Client: My target is the archaeal 30S ribosomal protein S9: MPAGRKLPLTVSASIKTSRANATFKPGKGTIRVNSFSLNAWGTELQRQLAIIPVKLLPDKFKDVDVEINVRGGGPISQARAVMVALARGISRWTRLSGVKKILESYEEHILSGDPRRTEPKKFGGPGPRRRFQKSYR

My starting minibinder has 94 residues: HHEELSEYTRERIEELREEARAIHRRMQRTEAKIKATMIEIEEVIEALEEEGESEELKEELEELTEKLIYLVRVFEALDEEEDEIQEIIDELEQ

Structure prediction before any mutation:
């Protein structure tokens, strides 16, 4: 028989100088960031980024409450930190299942924060458009 | 007791294994599309950081997010179907 309840789970994520700490506990699907409901937190763009893990796995978030504190960095970095904390936490909270590979892939791309470290980019300067590069295929 | 499976049962298991392999190949293609979509999302995020917000970039982010959600749903459905087939195979091999 399972233990009947889970202890709170704390995870953290850092993107550039932004840091998010998330606490997961049994609940009814309430997600707060800096004491605001996720739907009221930040700008529309920040919410679009932060909500992605919830949209990917809505059934897994139905039975948890998550409290997130994020600080530092710029608004996009904060939203990414919140996003990673949600993805990492729900992955650990649910020891399932058919979508574990997707969560792991999502965390890998988001947690590294720089998928370009694995691509053939020759010189510095994050974010130049690939159209300058001759090496495509 | 180590009795061999009947020929009928072996044929059925092989048909199920072929179905599972076909589903697995579809899952692999879907996973590749998921990964490509994640890369596109990251590129839009970087553009938003470098160029600032624009309605075009925000719309692209929303479209890619909906595409990702759809692809994850397809992957989940295929994964469930593959698991169901494997359970049937396991029952037949008992």
């Amino acid at each position: 028989m399972p233990a009947g309840r889970k202890l709170p789970l704390t995870v953290s994520a850092s993107i550039k100088t932004s840091r998010a700490n998330a606490t997961f506990k049994p609940g009814k699907g309430t997600i707060r960031v800096n004491s605001f409901s996720l739907n009221a937190w930040g700008t529309e763009l920040q919410r679009q980024l932060a909500i992605i893990p919830v949209k990917l796995l809505p059934d897994k978030f139905k039975d948890v409450d998550v409290e997130i504190n994020v600080r530092g960095g710029g608004p996009i970095s904060q939203a990414r930190a919140v996003m990673v904390a949600l993805a990492r936490g729900i992955s650990r909270w649910t020891r399932l299942s058919g979508v574990k590979k997707i969560l792991e892939s999502y965390e890998e791309h988001i947690l590294s924060g720089d998928p370009r470290r694995t691509e053939p980019k020759k010189f510095g300067g994050p974010g130049p458009r690939r159209r300058f590069q001759k090496s495509y295929r | 007791h180590h009795e061999e499976l009947s020929e009928y049962t072996r044929e059925r298991i092989e048909e199920l294994r072929e179905e599972a392999r076909a589903i697995h190949r579809r899952m692999q293609r879907t996973e590749a599309k998921i990964k490509a979509t994640m890369i596109e999302i990251e590129e839009v995020i970087e553009a938003l950081e470098e160029e600032g917000e624009s309605e075009e970039l925000k719309e692209e982010l929303e479209e890619l997010t909906e595409k990702l959600i759809y692809l994850v749903r397809v992957f989940e459905a295929l994964d469930e179907e593959e698991d169901e087939i494997q359970e049937i195979i396991d029952e037949l091999e008992q």

Where do they meet?

Consultant: Two binder helices lie across a mostly helical site. The target offers a hydrophobic stretch, including Leu45, Leu49, Leu56, Ile102 and Tyr106, along with the positively charged Lys16 and Arg80. Every structure and binding change here comes from a computational model's assessment of predicted interfaces, not from measurement.

Client: True or false: changing the binder's Glu31 to His and Arg73 to Lys makes very little difference.

Consultant: False; predicted binding improves, and this design becomes the incumbent, the one to build on and beat. In the first helix, Glu31 has no lasting contact, whereas His31 rests against the target's Ile102. In the second, Lys73 gives up the hydrogen bonding of Arg73 to the target backbone at Lys55 and Leu56. The gain may outweigh that loss, but the two effects cannot be separated.

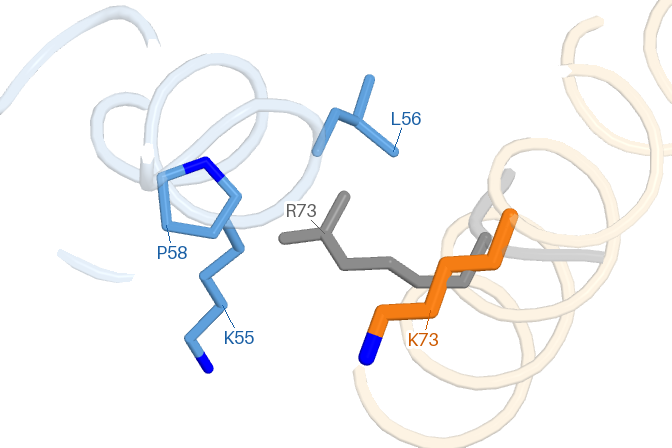
Arg73 to Lys, with the old side chain gray, the new one orange, and target residues Lys55, Leu56 and Pro58 blue. Dashes in these pictures mark polar contacts in a single prediction; a bond that most other predictions lack is treated as absent in the text.

Client: Should I expect Ala20 to Gly with Arg21 to Phe to leave binding intact, or change it?

Consultant: Leave it intact, by the prediction, so the incumbent stays. Neither position engages the target before or after. The binder shifts and loses some packing, including Ile34 against the target's Ile102, at no evident cost.

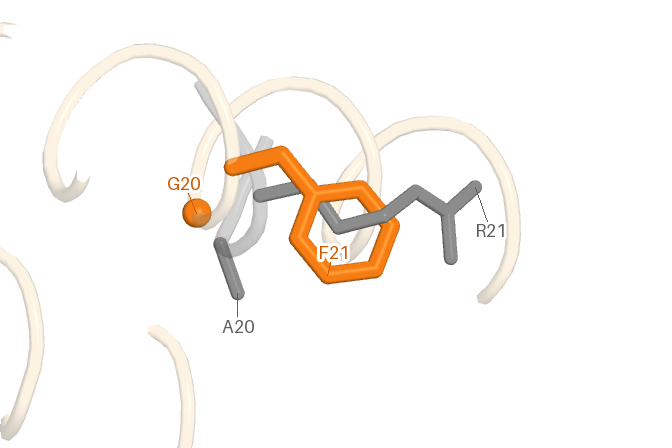
Arg21 to Phe and Ala20 to Gly, with no target residue near enough to draw.

Client: What is your verdict on Glu51 to Lys with Val72 to Leu: a help, a hindrance, or neither?

Consultant: A severe hindrance to predicted binding. Glu51 has no steady partner, while Val72 sits against the target's Leu56 and Val99. Leucine may be too large there, or the charge reversal may suit this basic target poorly. The new design cannot be placed reliably, so both ideas are guesses.

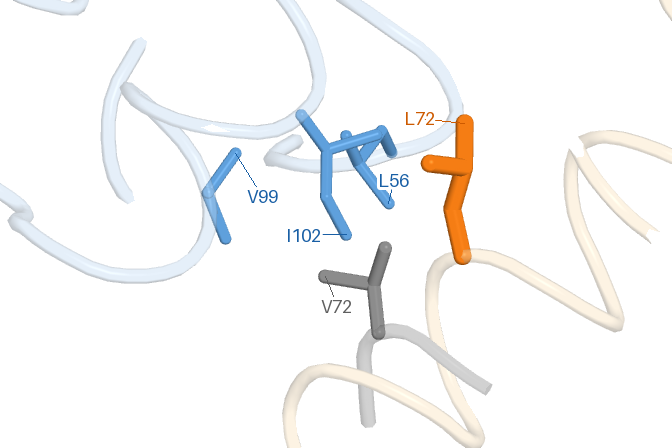
Val72 to Leu, beside target residues Leu56, Val99 and Ile102.

Client: True or false: Glu40 to Gln with Ile45 to Phe changes binding very little.

Consultant: False; modelled binding deteriorates. In the incumbent, Glu40 makes no regular contact and Ile45 nestles against the target's Leu49 and Arg80. An aromatic ring might not fit that space, though the resulting arrangement is too uncertain to tell.

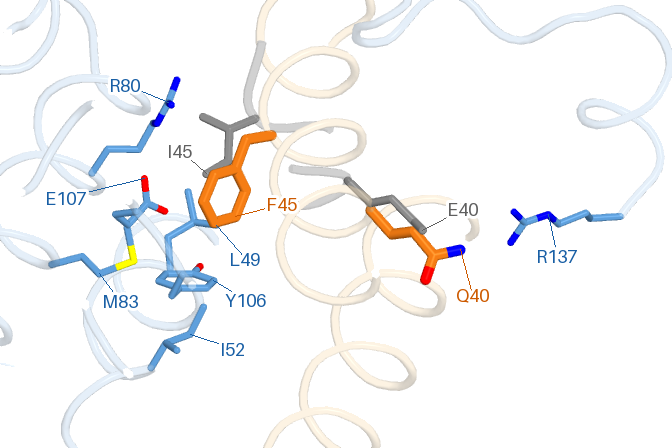
Ile45 to Phe and Glu40 to Gln, with target residues including Leu49, Ile52, Arg80 and Met83.

Client: Would Lys35 to Ala with Glu50 to Gln preserve binding, or change it?

Consultant: Predicted binding is about the same, and the incumbent stands. Lys35 only grazes the target's Ile110, so alanine seems to have little to lose. The binder moves, but position 50 remains without a partner.

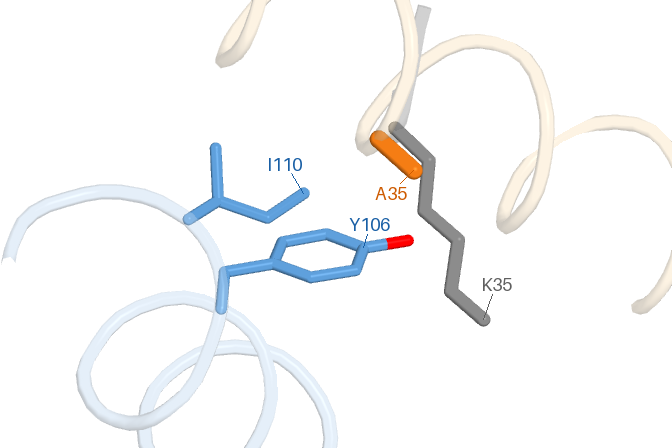
Lys35 to Ala, near target residues Tyr106 and Ile110.

Client: Are Glu46 to Trp and Phe75 to Trp a help, a hindrance, or neither?

Consultant: Neither, really, in the model, so they are not kept. Trp46 reaches the target's Arg116 and Arg117, which the glutamate does not, and Trp75 covers the target's Gly98 and Ile102 as phenylalanine does. A shift also brings the binder's Ile39 against the target's His109. Added contact does not necessarily improve a design.

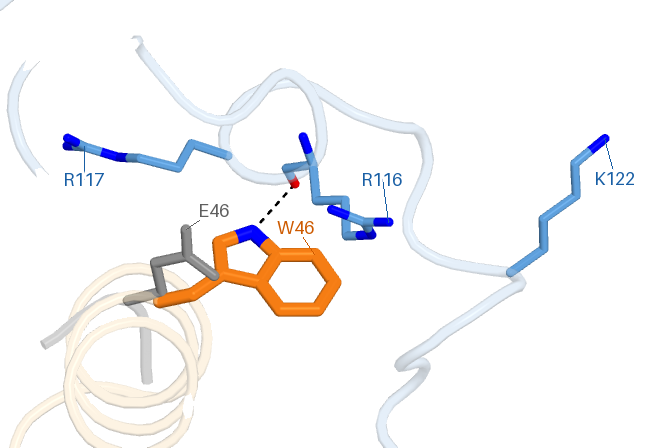
Glu46 to Trp, with target residues Arg116, Arg117 and Lys122.

Client: True or false: Met38 to Trp with Asp83 to Asn hardly alters binding.

Consultant: False; predicted binding improves greatly, making this the incumbent. Met38 lies against the target's Ile102, Tyr106 and Ile110. Trp38 keeps Tyr106, reaches Ile52 and Leu56, and hydrogen bonds to the backbone of Ile102. As the binder resettles, its His31 hydrogen bonds to the target's Lys101 backbone and its Lys35 meets Ser105, although Ile34 and Glu76 lose packing.

Tryptophan offers a broad nonpolar face and a hydrogen bond donor, a good match for a hydrophobic patch with accessible backbone. The binder's position 83 stays out of contact, so Trp38 is the likelier cause, though it is not tested alone.

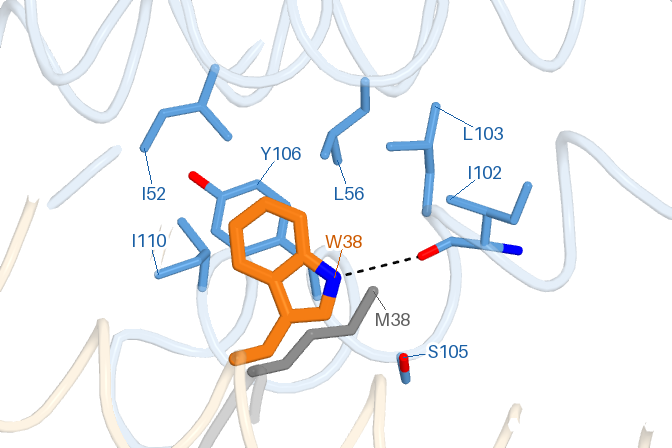
Met38 to Trp, among target residues including Ile52, Leu56, Ile102 and Tyr106.

Client: Should I expect Trp38 to Tyr with Glu42 to Leu to leave binding intact, or change it?

Consultant: Change it, much for the worse, the model says. Tyr38 retains only the target's Tyr106. Glu42 forms a salt bridge with the target's Arg80 and touches Ile110, whereas Leu42 merely brushes Leu49. The binder shifts, and His31 loses the target's Lys101. Both the smaller ring and the missing charge could contribute.

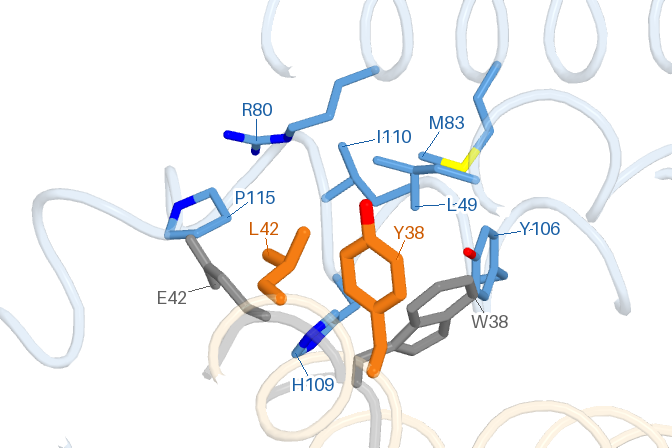
Trp38 to Tyr and Glu42 to Leu, with the old binder overlaid on the new pose, near target residues including Leu49, Arg80 and Tyr106.

Client: Your verdict on Leu48 to Tyr with Glu53 to Met?

Consultant: A large hindrance to computed binding. Leu48 and the loop residue Glu53 both lean on the target's Leu45. Tyr48 keeps that contact and adds the target's Ile76, but Met53 disengages, and the binder's Lys58 loses a backbone hydrogen bond with the target's Gln48. The bulkier ring or the altered loop may push this end out of position.

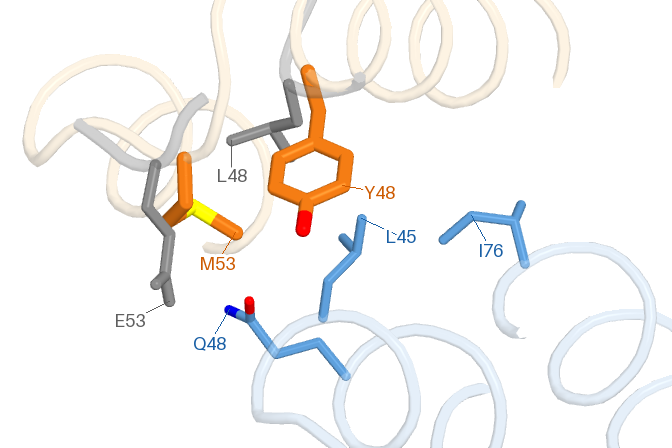
Leu48 to Tyr and Glu53 to Met, with the old binder overlaid on the new pose, beside target residues Leu45, Gln48 and Ile76.

Client: True or false: Ile34 to Ala with Glu49 to Asp has little effect.

Consultant: False; predicted binding weakens. Glu49 pairs with the target's Lys16 and Arg80 and touches Ile76. Asp49 keeps Lys16 and Ile76 but loses Arg80, suggesting that reach matters as well as charge. Position 34 makes only glancing contact either way, and the shifted binder's Val72 leaves the target's Leu56.

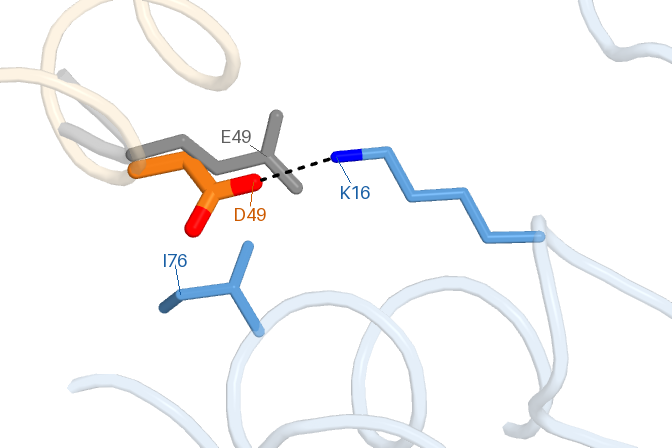
Glu49 to Asp, with the old binder overlaid on the new pose, beside target residues Lys16 and Ile76.

Client: Would Arg21 to Phe with Val72 to Ala leave binding as it is, or change it?

Consultant: Change it, for the better, in the prediction, and both replacements enter the incumbent. Position 21 still has no target partner. Val72 touches the target's Leu56 and Ile102, while Ala72 touches only Ile102, which the binder's Ile34 and Glu76 now also press against. A smaller side chain may let the helices settle closer. That would fit the poor result with Leu72, though neither replacement is isolated.

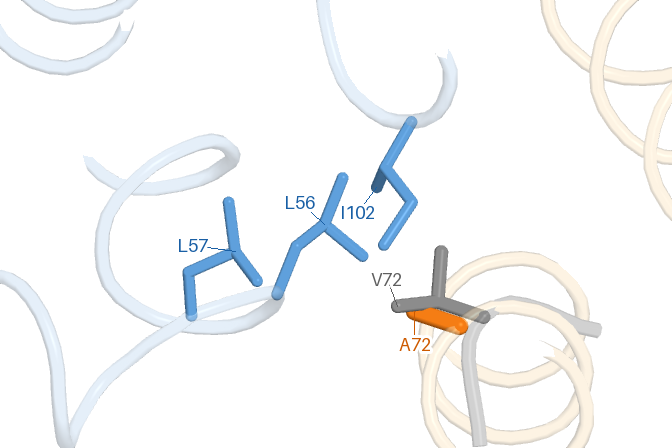
Val72 to Ala, with target residues Leu56, Leu57 and Ile102.

Client: Do Trp38 to Ser and Glu49 to Ile help, hinder, or neither?

Consultant: They hinder modelled binding badly. Trp38 spans the target's Ile52, Leu56, Met83 and Tyr106 and bonds to the Ile102 backbone; Ser38 only touches Tyr106 and bonds to its backbone. Ile49 still meets the target's Ile76 but cannot form salt bridges with Lys16 and Arg80. The binder's His31 also slips from the target's Lys101 to Ser105. Lost burial and lost charge pairing probably both count.

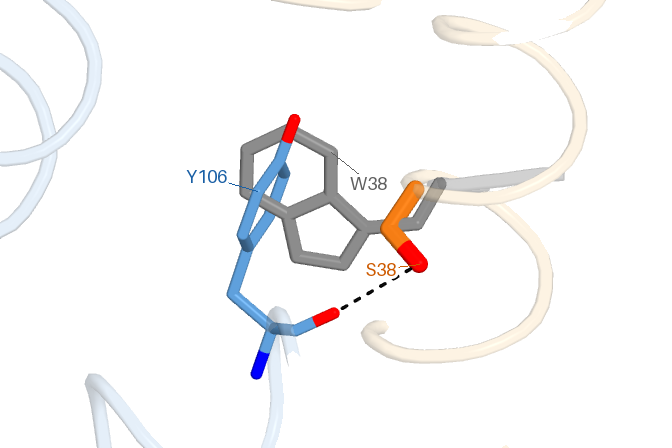
Trp38 to Ser, with the old binder overlaid on the new pose, next to the target's Tyr106.

Client: True or false: Ala20 to Gly with Leu48 to Phe changes binding very little.

Consultant: False; computed binding declines, and the contacts do not explain why. Phe48 meets the target's Leu45 just as leucine does, and position 20 remains uninvolved. Glycine can destabilize a helix, but Gly20 also appears in an earlier neutral design, so my suspicion falls on the ring.

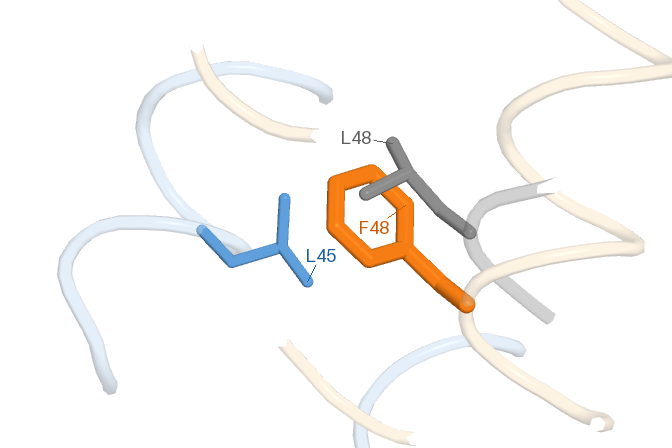
Leu48 to Phe, beside the target's Leu45.

Client: Should I expect binding to hold steady or change with Lys35 to Tyr and Ile39 to Phe?

Consultant: Expect a predicted change for the worse. Position 35 trades the target's Ser105 for Thr118 and Pro120, while position 39, previously free, meets Pro115 and Arg116. The binder moves, its Lys58 losing a salt bridge to the target's Glu44 as its Glu62 gains one to Lys55. The rings may draw it toward the target's tail at the expense of the main fit.

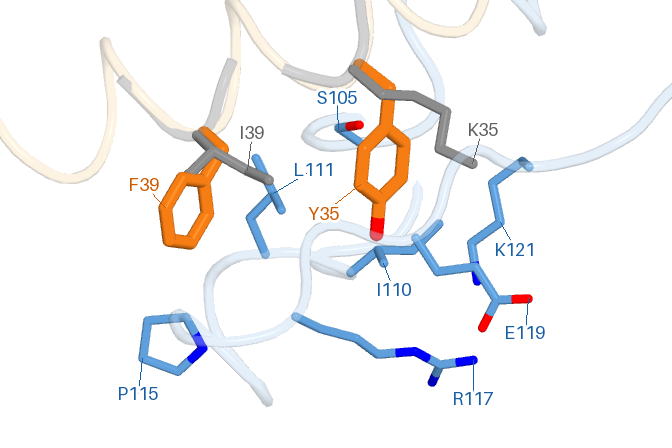
Lys35 to Tyr and Ile39 to Phe, with the old binder overlaid on the new pose, near target residues including Ser105, Ile110 and Pro115.

Client: How would you judge Glu46 to Tyr with Ile69 to Gln: help, hindrance, or neither?

Consultant: Neither, as predicted, so the incumbent remains. Position 46 has no stable contact in either form, and Gln69 lies against the target's Lys55 and Leu56 as isoleucine does. New salt bridges from the binder's Glu62 and Glu76 to the target's Lys55 and Lys60, respectively, bring no clear benefit.

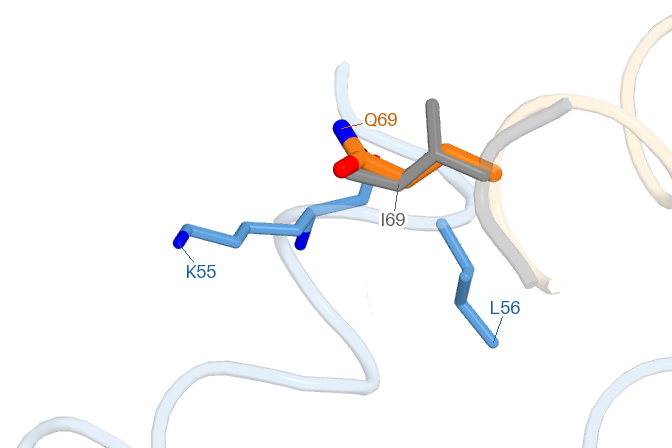
Ile69 to Gln, with target residues Lys55 and Leu56.

Client: True or false: His31 to Glu with Glu46 to Asn leaves binding much the same.

Consultant: False; predicted binding worsens. Glu31 still touches the target's Lys101 but exchanges histidine's backbone hydrogen bond for a salt bridge. Asn46 gains a hydrogen bond to the target's Arg80. Elsewhere, the binder's Glu62 pairs with the target's Lys55, while its Lys58 loses Glu44. Since other designs tolerate changes at 46, losing histidine is the likelier problem.

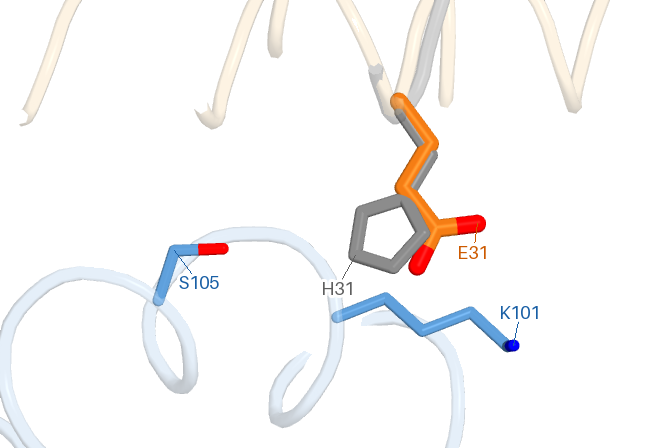
His31 to Glu, near target residues Lys101 and Ser105.

Client: Which design comes out best overall?

Consultant: The one carrying Arg21 to Phe, Glu31 to His, Met38 to Trp, Val72 to Ala, Arg73 to Lys and Asp83 to Asn. It has a confidently modelled interface and is predicted to bind far better than the start: HHEELSEYTRERIEELREEAFAIHRRMQRTHAKIKATWIEIEEVIEALEEEGESEELKEELEELTEKLIYLAKVFEALDEEENEIQEIIDELEQ

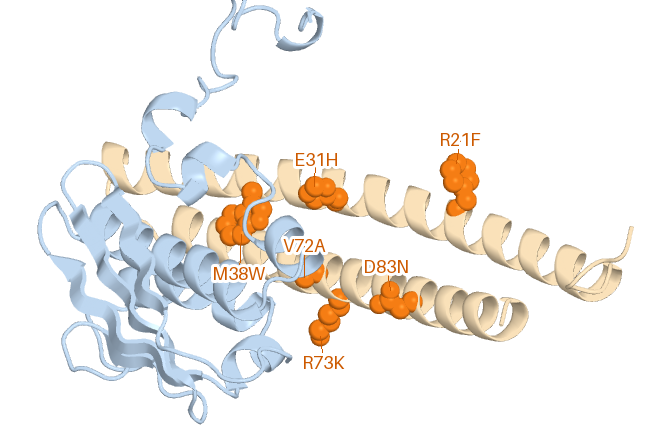
The whole final complex, with the target pale blue, the binder pale orange, and side chains that differ from the start as orange spheres.

Client: So what does this target want from a binder?

Consultant: The predictions favor tryptophan at binder position 38, covering the target's Ile52, Leu56, Met83 and Tyr106 and bonding to the Ile102 backbone. They favor glutamates at 42 and 49 for the target's Arg80, with 49 also reaching Lys16, and histidine at 31 for the Lys101 backbone. Around these, the binder's aliphatic Ile45 and Leu48 and a small Ala72 appear to fit best. Its Leu61, Leu68 and Phe75 add packing, while Phe21, Lys73 and Asn83 may simply be passengers.

The predictions argue against shrinking 38, removing or shortening those glutamates, enlarging 72, or putting aromatic rings at 45, at 48, or at 35 and 39 together. Positions 46, 69 and 75 look more forgiving. Because the replacements come in pairs, each of these preferences remains an inference.